# Reading a minibinder's interface with ribonuclease VapC

The starting design is a 79-residue helical minibinder set against the bacterial ribonuclease VapC.

Target sequence: MIAADTSLLVAGFATWHEAHEVAHGLVRERPFVPAHVALETYSVLTRLPPPHRVPAKVAGDFVRRVIEGRILVPPDDVFDEVIRLAARRQISGGAIFDAFIALTVLRNGATLSTRDRRALRTYEAVGVRYELLDLG

Starting design: MTLEEILKKIKEGKVTLKEVEEYFLFVGGHPFLSLEERIEILKKVVKAIKEYGNEEQLKVAVKMLRMSFKEKTVKEILQ

In silico complex, binder last:
């Protein structure tokens, strides 16, 4: 069971992205999508600077297609657990969302596929299995 | 909107510039279509715009193609 993070889905949409072909190939394999990643992907696509800002309808259509039958829902206790873990491991700022994604994936027994090297320290602190896509 | 739906709207003169823009961007970034499949679909839509559409619709299509693809691919779709 493979899950994708936001870095993968955004590159899989954005044809202008240098990693597009590799990321798109993985998106075609229908990875699971953690619930937070679905919303974050929409947010990122609709906030891109011009000329790459994606219209809301197009971003919505993309996200709805990739998440259909593929959403990983965080168990109820993940919120308390992620906050406790973040405090203990000194995970701060936006990295808490990376921890939340990682814990959601871990609790669903999946492996996280990512191209985001920045998040790896957080993924390791949570203990999720991950594969880093080496895009060059 | 499906390929058949946009082709019908183009032939009937009912497609808007916004619909052209959104369709080309969506197909270009389609999550499940190969590059070859995306090119084939966009070729068909371009052909319909050239045959039944207008200059402004074609300009929007070309703009979206250049945002989404390398020039070699853009030329292939536009031929």
């Amino acid at each position: 069971m493979i899950a994708a993070d936001t870095s993968l889905l955004v590159a899989g949409f954005a044809t202008w992205h240098e990693a597009h072909e590799v990321a798109h190939g993985l998106v075609r394999e229908r990875p699971f999508v953690p619930a937070h990643v679905a919303l974050e992907t929409y947010s990122v696509l609709t906030r891109l600077p011009p000329p790459h800002r994606v219209p809301a309808k197009v971003a919505g259509d993309f996200v709805r297609r990739v998440i259909e039958g593929r959403i990983l829902v965080p168990p109820d206790d993940v919120f308390d657990e992620v906050i406790r873990l973040a405090a203990r491991r000194q995970i701060s700022g936006g990295a808490i969302f990376d921890a939340f994604i990682a814990l959601t994936v871990l609790r669903n027994g999946a492996t996280l596929s990512t191209r985001d090297r920045r998040a790896l320290r957080t993924y390791e602190a949570v203990g999720v299995r991950y594969e880093l896509l080496d895009l060059g | 909107m499906t390929l058949e739906e946009i082709l019908k709207k183009i032939k009937e003169g009912k497609v808007t510039l916004k619909e052209v823009e959104e369709y080309f961007l969506f197909v270009g970034g389609h999550p499940f279509l190969s590059l070859e499949e995306r090119i084939e679909i966009l070729k068909k839509v371009v052909k319909a715009i050239k045959e039944y559409g207008n200059e402004e619709q074609l300009k929007v299509a070309v703009k979206m193609l250049r945002m989404s693809f390398k020039e070699k691919t853009v030329k292939e779709i536009l031929q």

The binder's second helix lies along target F13, V58, D61 and R65. The following loop rests on target F62, R65 and V66, with backbone hydrogen bonds to H24 and R28. The third helix reaches target H20 and H24, and the fourth meets T15 and P51.

All structures and outcomes here are computed by a structural model and remain unverified by experiment. Each trial edits the parent sequence, meaning the best binder so far.

## Trial 1

Q: Binder G29 grazes target G12, F13, T15 and F62, while P31 rests on target F62, R65 and V66. Binder L33 and R38 both contact target H24. Are G29Y, P31E, L33M and R38A together expected to enhance or reduce affinity?

A: They are expected to reduce it sharply. No reliable pose emerges. Crowding from tyrosine or a charge on the hydrophobic patch could be responsible.

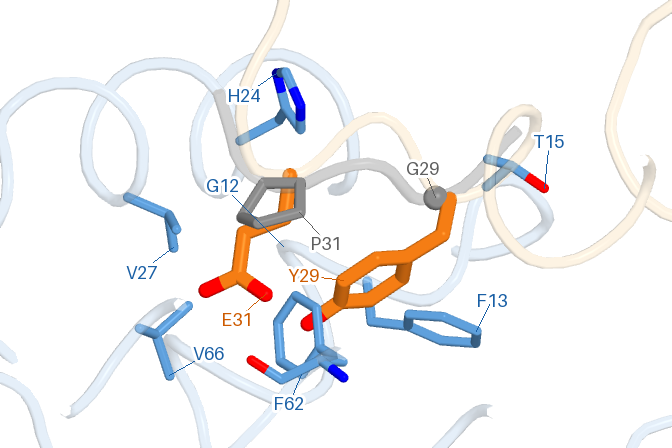
P31E and G29Y overlaid on the parent's pose near target F13, T15 and F62, with old side chains gray, new ones orange and target residues blue. Each close-up shows one of several predicted models, with close polar atoms joined by dashes; a bond that most other predictions lack is treated as absent in the text.

## Trial 2

Q: Binder E22 touches target V58, and F32 lies against target R30, R65 and V66. Would E22K, G29V, F32K and R38A count as affinity-maturing?

A: No, predicted affinity erodes severely, and the binder's placement becomes uncertain. Lysine among target arginines may be repelled, though the other edits could matter too.

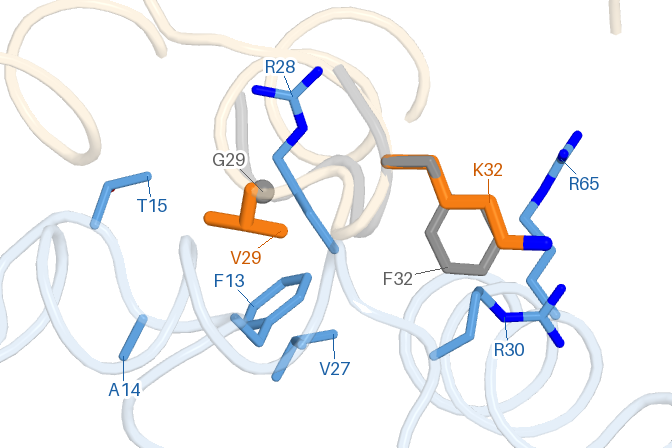
F32K and G29V overlaid on the parent's pose near target F13, R28, R30 and R65.

## Trial 3

Q: Binder M64, in the fourth helix, has no consistent target contact. How does the M64Q variant bind compared with the parent sequence?

A: It is predicted to bind more tightly, and M64Q is carried forward. Glutamine makes no consistent contact either, although binder F26 now reaches target V58. The effect is presumably indirect.

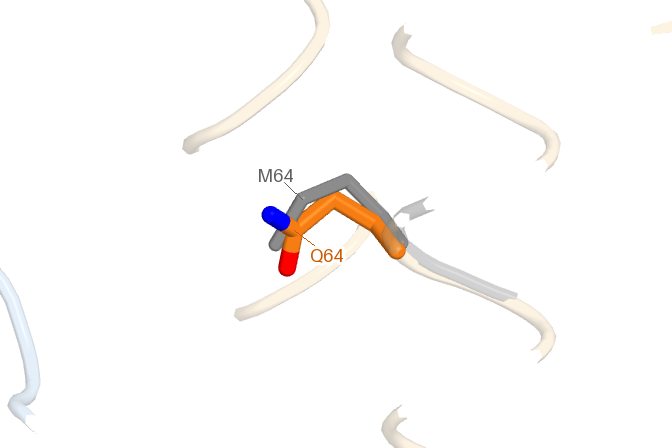
M64Q, with no target residue close enough to draw.

## Trial 4

Q: Binder F26 covers target V58, D61 and R65, and M67 touches target P51. Do F26M and M67R improve binding, or are they a liability?

A: Neither; the pair is predicted to be neutral and is not kept. The new arginine hydrogen-bonds to the backbone of target P51, H52 and R53, while M26 only brushes V58 and D61. Gains and losses may cancel.

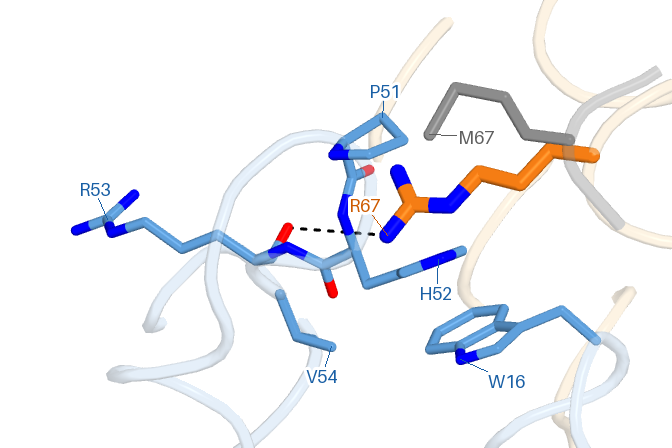
M67R beside target W16, P51, H52 and R53.

## Trial 5

Q: Binder E22 now lies against target P55, K57 and V58, one turn from binder F26. Is the variant with E22L and F26L predicted to be the better binder?

A: No, it is predicted to be much worse. L22 keeps only target P55, L26 loses target R65, and binder L25 leaves target F13. Removing an acid near target K57 may contribute.

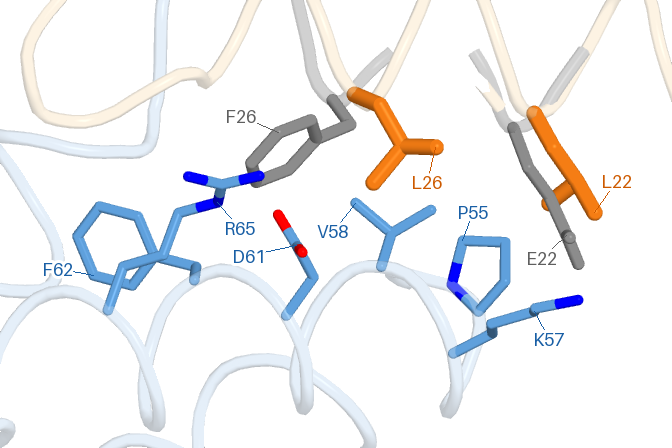
F26L and E22L near target P55, K57, V58 and D61.

## Trial 6

Q: Binder F26, P31 and F32 all touch target R65, and R38 hydrogen-bonds to target H20. Could you check whether F26Q, P31M, F32L and R38K give the target a stronger partner?

A: They give a far weaker one in the prediction, with no dependable pose. Even these hydrophobic loop replacements may lack the shape of the original rings, but the four edits cannot be separated.

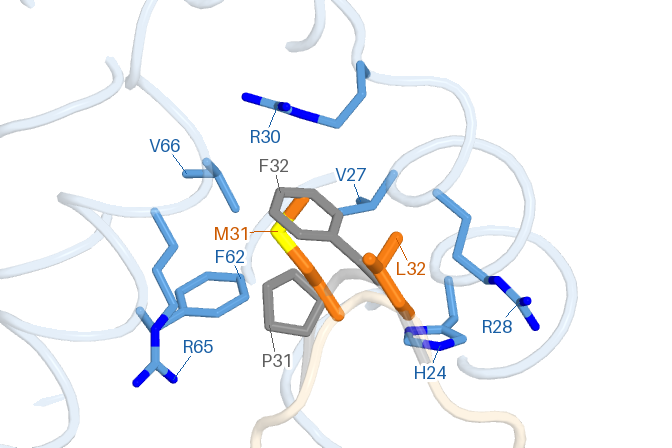
P31M and F32L near target R30, F62, R65 and V66.

## Trial 7

Q: Binder M67 rests against target P51. Is M67R alone expected to enhance or reduce affinity?

A: It is expected to do neither, so methionine stays. Arginine touches target W16 and H52 and hydrogen-bonds to the backbone of H52 and R53. Such bonds may only repay the cost of displacing water and fixing a flexible side chain.

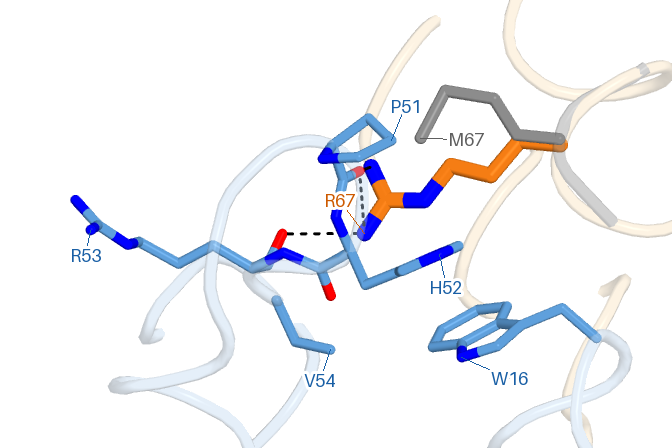
M67R among target W16, H52, R53 and V54.

## Trial 8

Q: Binder E22 and F26 span the target surface from P55 to R65. Would E22R with F26T mature affinity?

A: No, computed affinity falls steeply. R22 retains only target V58, and T26 scarcely reaches V58 and R65. Arginine may be unwelcome near target K57, and threonine is both small and poorly suited to helices.

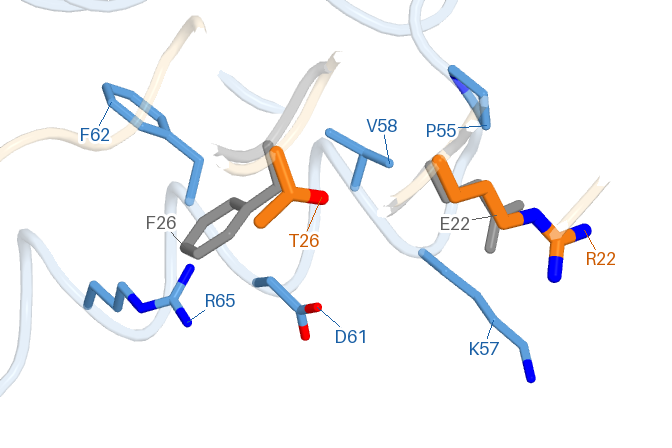
E22R and F26T near target K57, V58, D61 and R65.

## Trial 9

Q: Binder F26 contacts target V58, D61 and R65, while F32 contacts target R28, R30, R65 and V66. How does the variant with F26I and F32H compare?

A: It is predicted to bind about as well as the parent sequence, which stays. I26 keeps target V58 and D61. H32 loses target R28 and V66 but hydrogen-bonds to R30, and binder H30 bonds to target R65. These polar contacts may offset the losses.

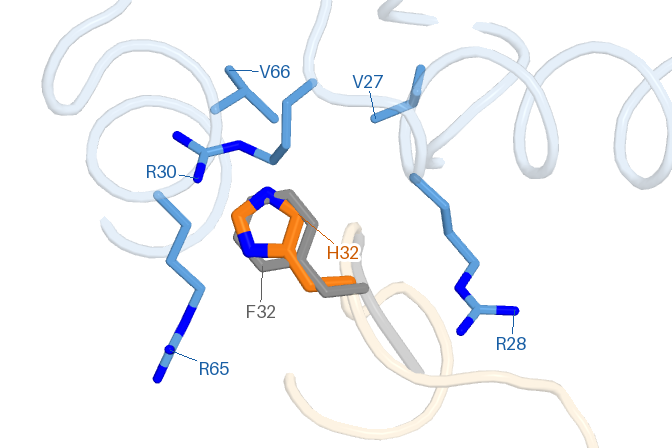
F32H beside target R28, R30, R65 and V66.

## Trial 10

Q: Binder L25 nestles among target F13, V54, P55 and V58, with E22 alongside at target K57. Are E22L and L25T an improvement or a liability?

A: They are a serious predicted liability, leaving no credible pose. Threonine probably underfills this hydrophobic site, although E22L also appeared in the costly pair of trial 5.

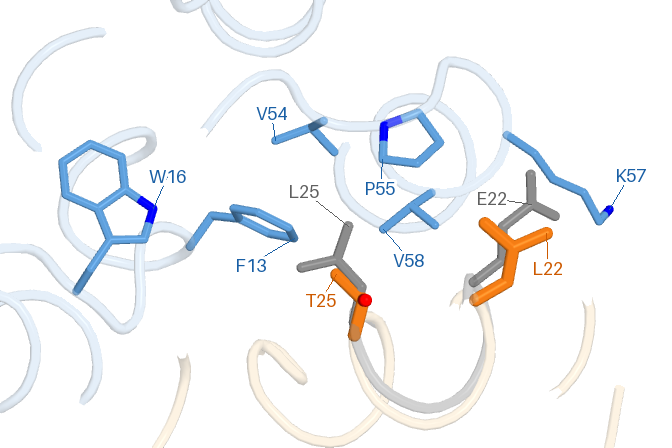
L25T and E22L near target F13, V54, P55 and V58.

## Trial 11

Q: Binder P31 sits on target F62, R65 and V66, and R38 engages target H20 and H24. Is the variant with P31E and R38T predicted to bind better?

A: No, far worse, and the model cannot place it with confidence. Glutamate likely suits the nonpolar patch poorly, while threonine may be too short to reach the histidines.

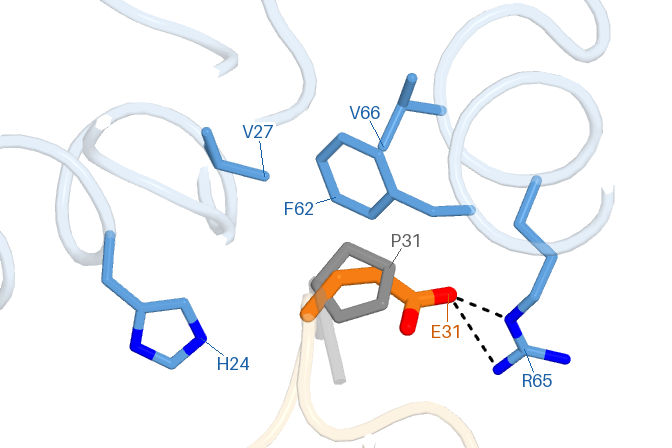
P31E near target F62, R65 and V66.

## Trial 12

Q: Binder L33 only skims target H24 and R28 in this parent, whereas P31 rests on target F62, R65 and V66. Do P31T and L33F make a stronger partner?

A: No, the prediction is for a much weaker one, without a settled pose. Proline restricts the backbone, so replacing it may loosen the loop; the bulk of F33 could also interfere.

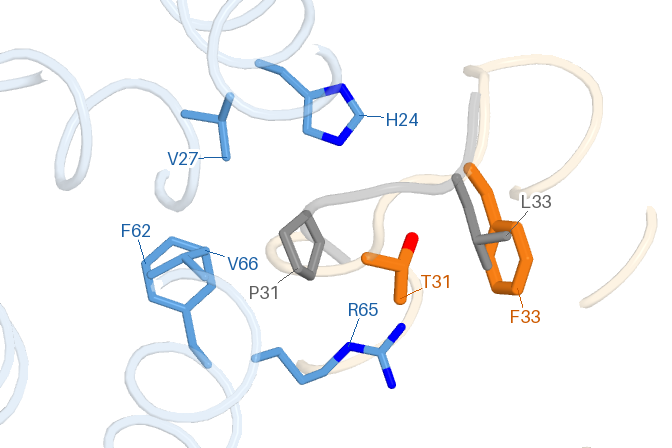
P31T and L33F near target H24, V27, F62 and V66.

## Trial 13

Q: Binder E21 makes no lasting target contact, and F26 lies over target V58, D61 and R65. Are E21F and F26M expected to enhance or reduce affinity?

A: They are expected to enhance it, and both join the parent sequence. F21 settles against target P55, M26 makes only light contact, and binder H30 hydrogen-bonds to target R65. Aromatic rings pair well with proline, which plausibly helps, but neither edit is tested alone.

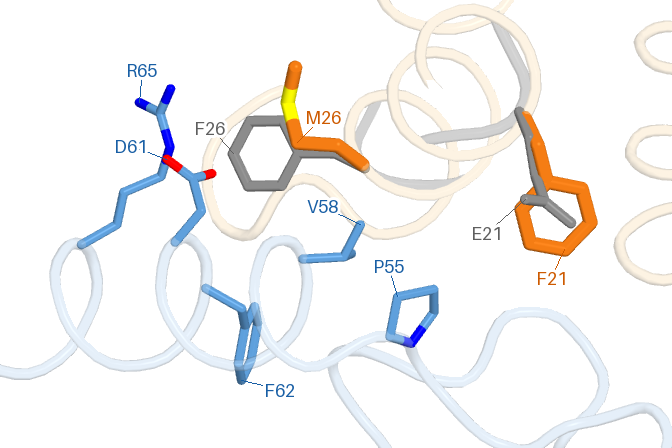
F26M and E21F near target P55, V58, D61 and R65.

## Trial 14

Q: Binder G29 and S34 lightly touch the target near F13 and R28, respectively. Between them, binder P31 covers target F62 and L33 bonds through its backbone to target H24. Would G29S, P31Y, L33I and S34G mature affinity?

A: No, modelled affinity erodes badly and the pose is unresolved. Larger residues at 29 and 31 may not fit, and glycine could slacken the loop.

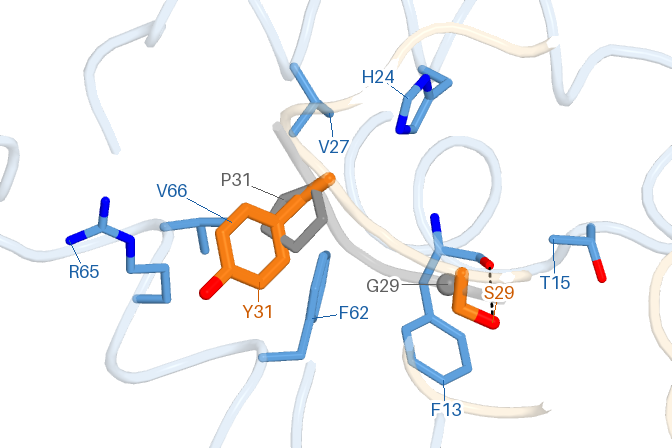
P31Y and G29S near target F13, T15, F62 and V66.

## Trial 15

Q: Binder F32 rests on target R30, R65 and V66, and L33 bonds to target H24. Binder F69 touches target T15, while L35 has no regular contact. How does the variant with F32M, L33F, L35V and F69H bind?

A: It is predicted to bind more weakly than the parent sequence. The loop's backbone bonds survive and H69 still meets target T15, but M32 loses target R65 and V66. A flat ring may fill that space better.

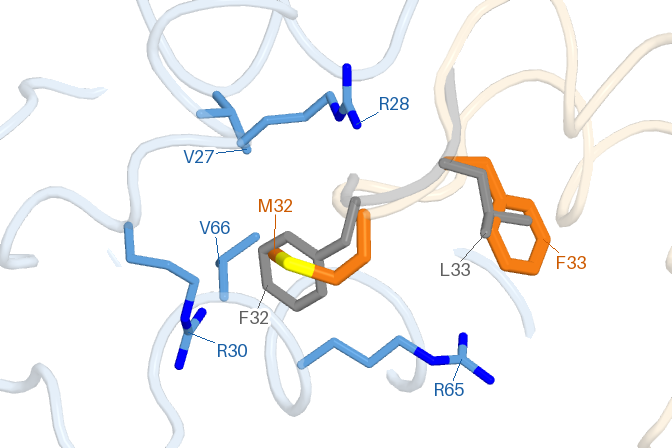
F32M and L33F near target R28, R30, R65 and V66.

## Trial 16

Q: Binder F21 touches target P55, P31 and F32 share target R65 and V66, and L35 stays clear. Do F21Y, P31W, F32A and L35I help or hinder?

A: They hinder greatly in the model, which finds no convincing pose. Tryptophan may overfill the proline's site while alanine leaves a gap beside it.

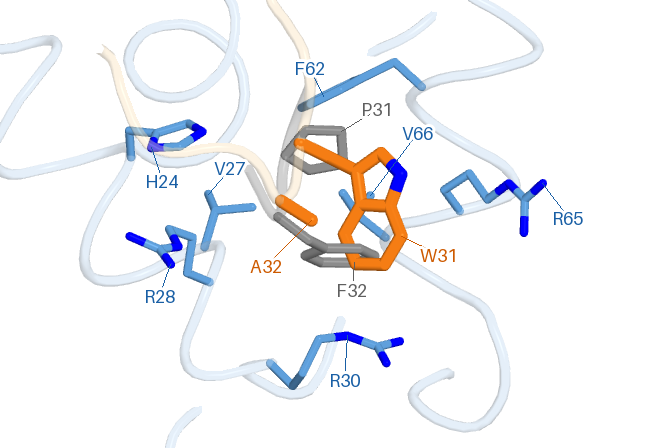
P31W and F32A near target R30, F62, R65 and V66.

## Trial 17

Q: Binder L25 contacts target F13, V54, P55 and V58, and P31 contacts target F62, R65 and V66. Binder L33 and S34 lie by target H24 and R28. Is the variant with L25R, P31K, L33I and S34A predicted to be better?

A: No, it is predicted to be far worse, with its position in doubt. Placing charges on both hydrophobic patches is a likely cause.

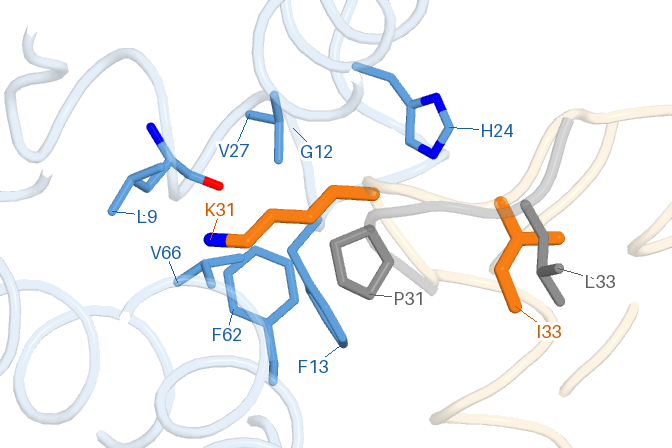
P31K and L33I overlaid on the parent's pose near target F13, H24, F62 and V66.

## Trial 18

Q: Binder L17, K18, L35 and Q57 all lack stable target contacts. Do L17E, K18E, L35K and Q57G give the target a stronger partner?

A: Yes, a stronger one is predicted, and all four are kept. K35 forms a salt bridge with target E21, and the backbone of binder M67 bonds to target H52. The other new residues stay off the target. The charge pair may explain the gain, though no variant isolates it.

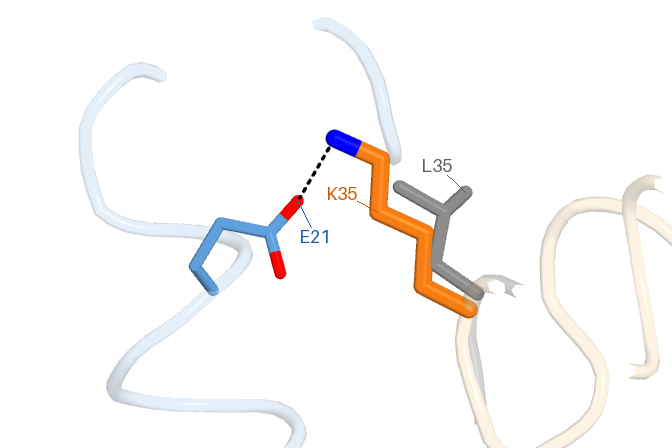
L35K beside target E21.

## What this target wants

The best design comes from trial 18 and is predicted to bind far better than the start. It carries L17E, K18E, E21F, F26M, L35K, Q57G and M64Q.

Final design: MTLEEILKKIKEGKVTEEEVFEYFLMVGGHPFLSKEERIEILKKVVKAIKEYGNEEGLKVAVKQLRMSFKEKTVKEILQ

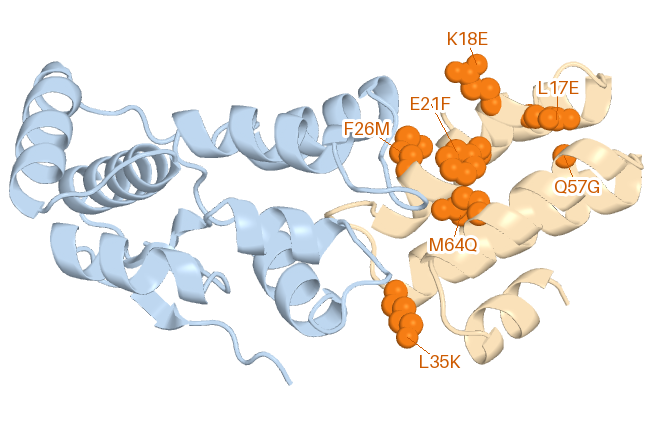
The whole final complex, with the target pale blue, the binder pale orange and side chains that differ from the start as orange spheres.

The predictions favor hydrophobic binder L25 against target F13, V54 and V58, flanked by aromatic F21 and acidic E22 near target P55. Position 26 tolerates phenylalanine, methionine or isoleucine in the combinations tried.

In the binder's loop, they favor tiny G29, rigid P31 on target F62 and V66, and a ring at 32, with backbone bonds to target H24 and R28. They also favor basic residues in the third helix: K35 facing target E21, and R38 reaching target H20 and H24. In the fourth helix, glutamine is preferred to methionine at 64, while arginine at 67 adds bonds without predicted benefit.

The changes to avoid are replacing binder E22, L25, G29, P31 or R38, and especially putting charge on the hydrophobic patches. Every variant altering one of these residues is predicted to be far worse, although each also carries other edits, so individual blame remains an inference.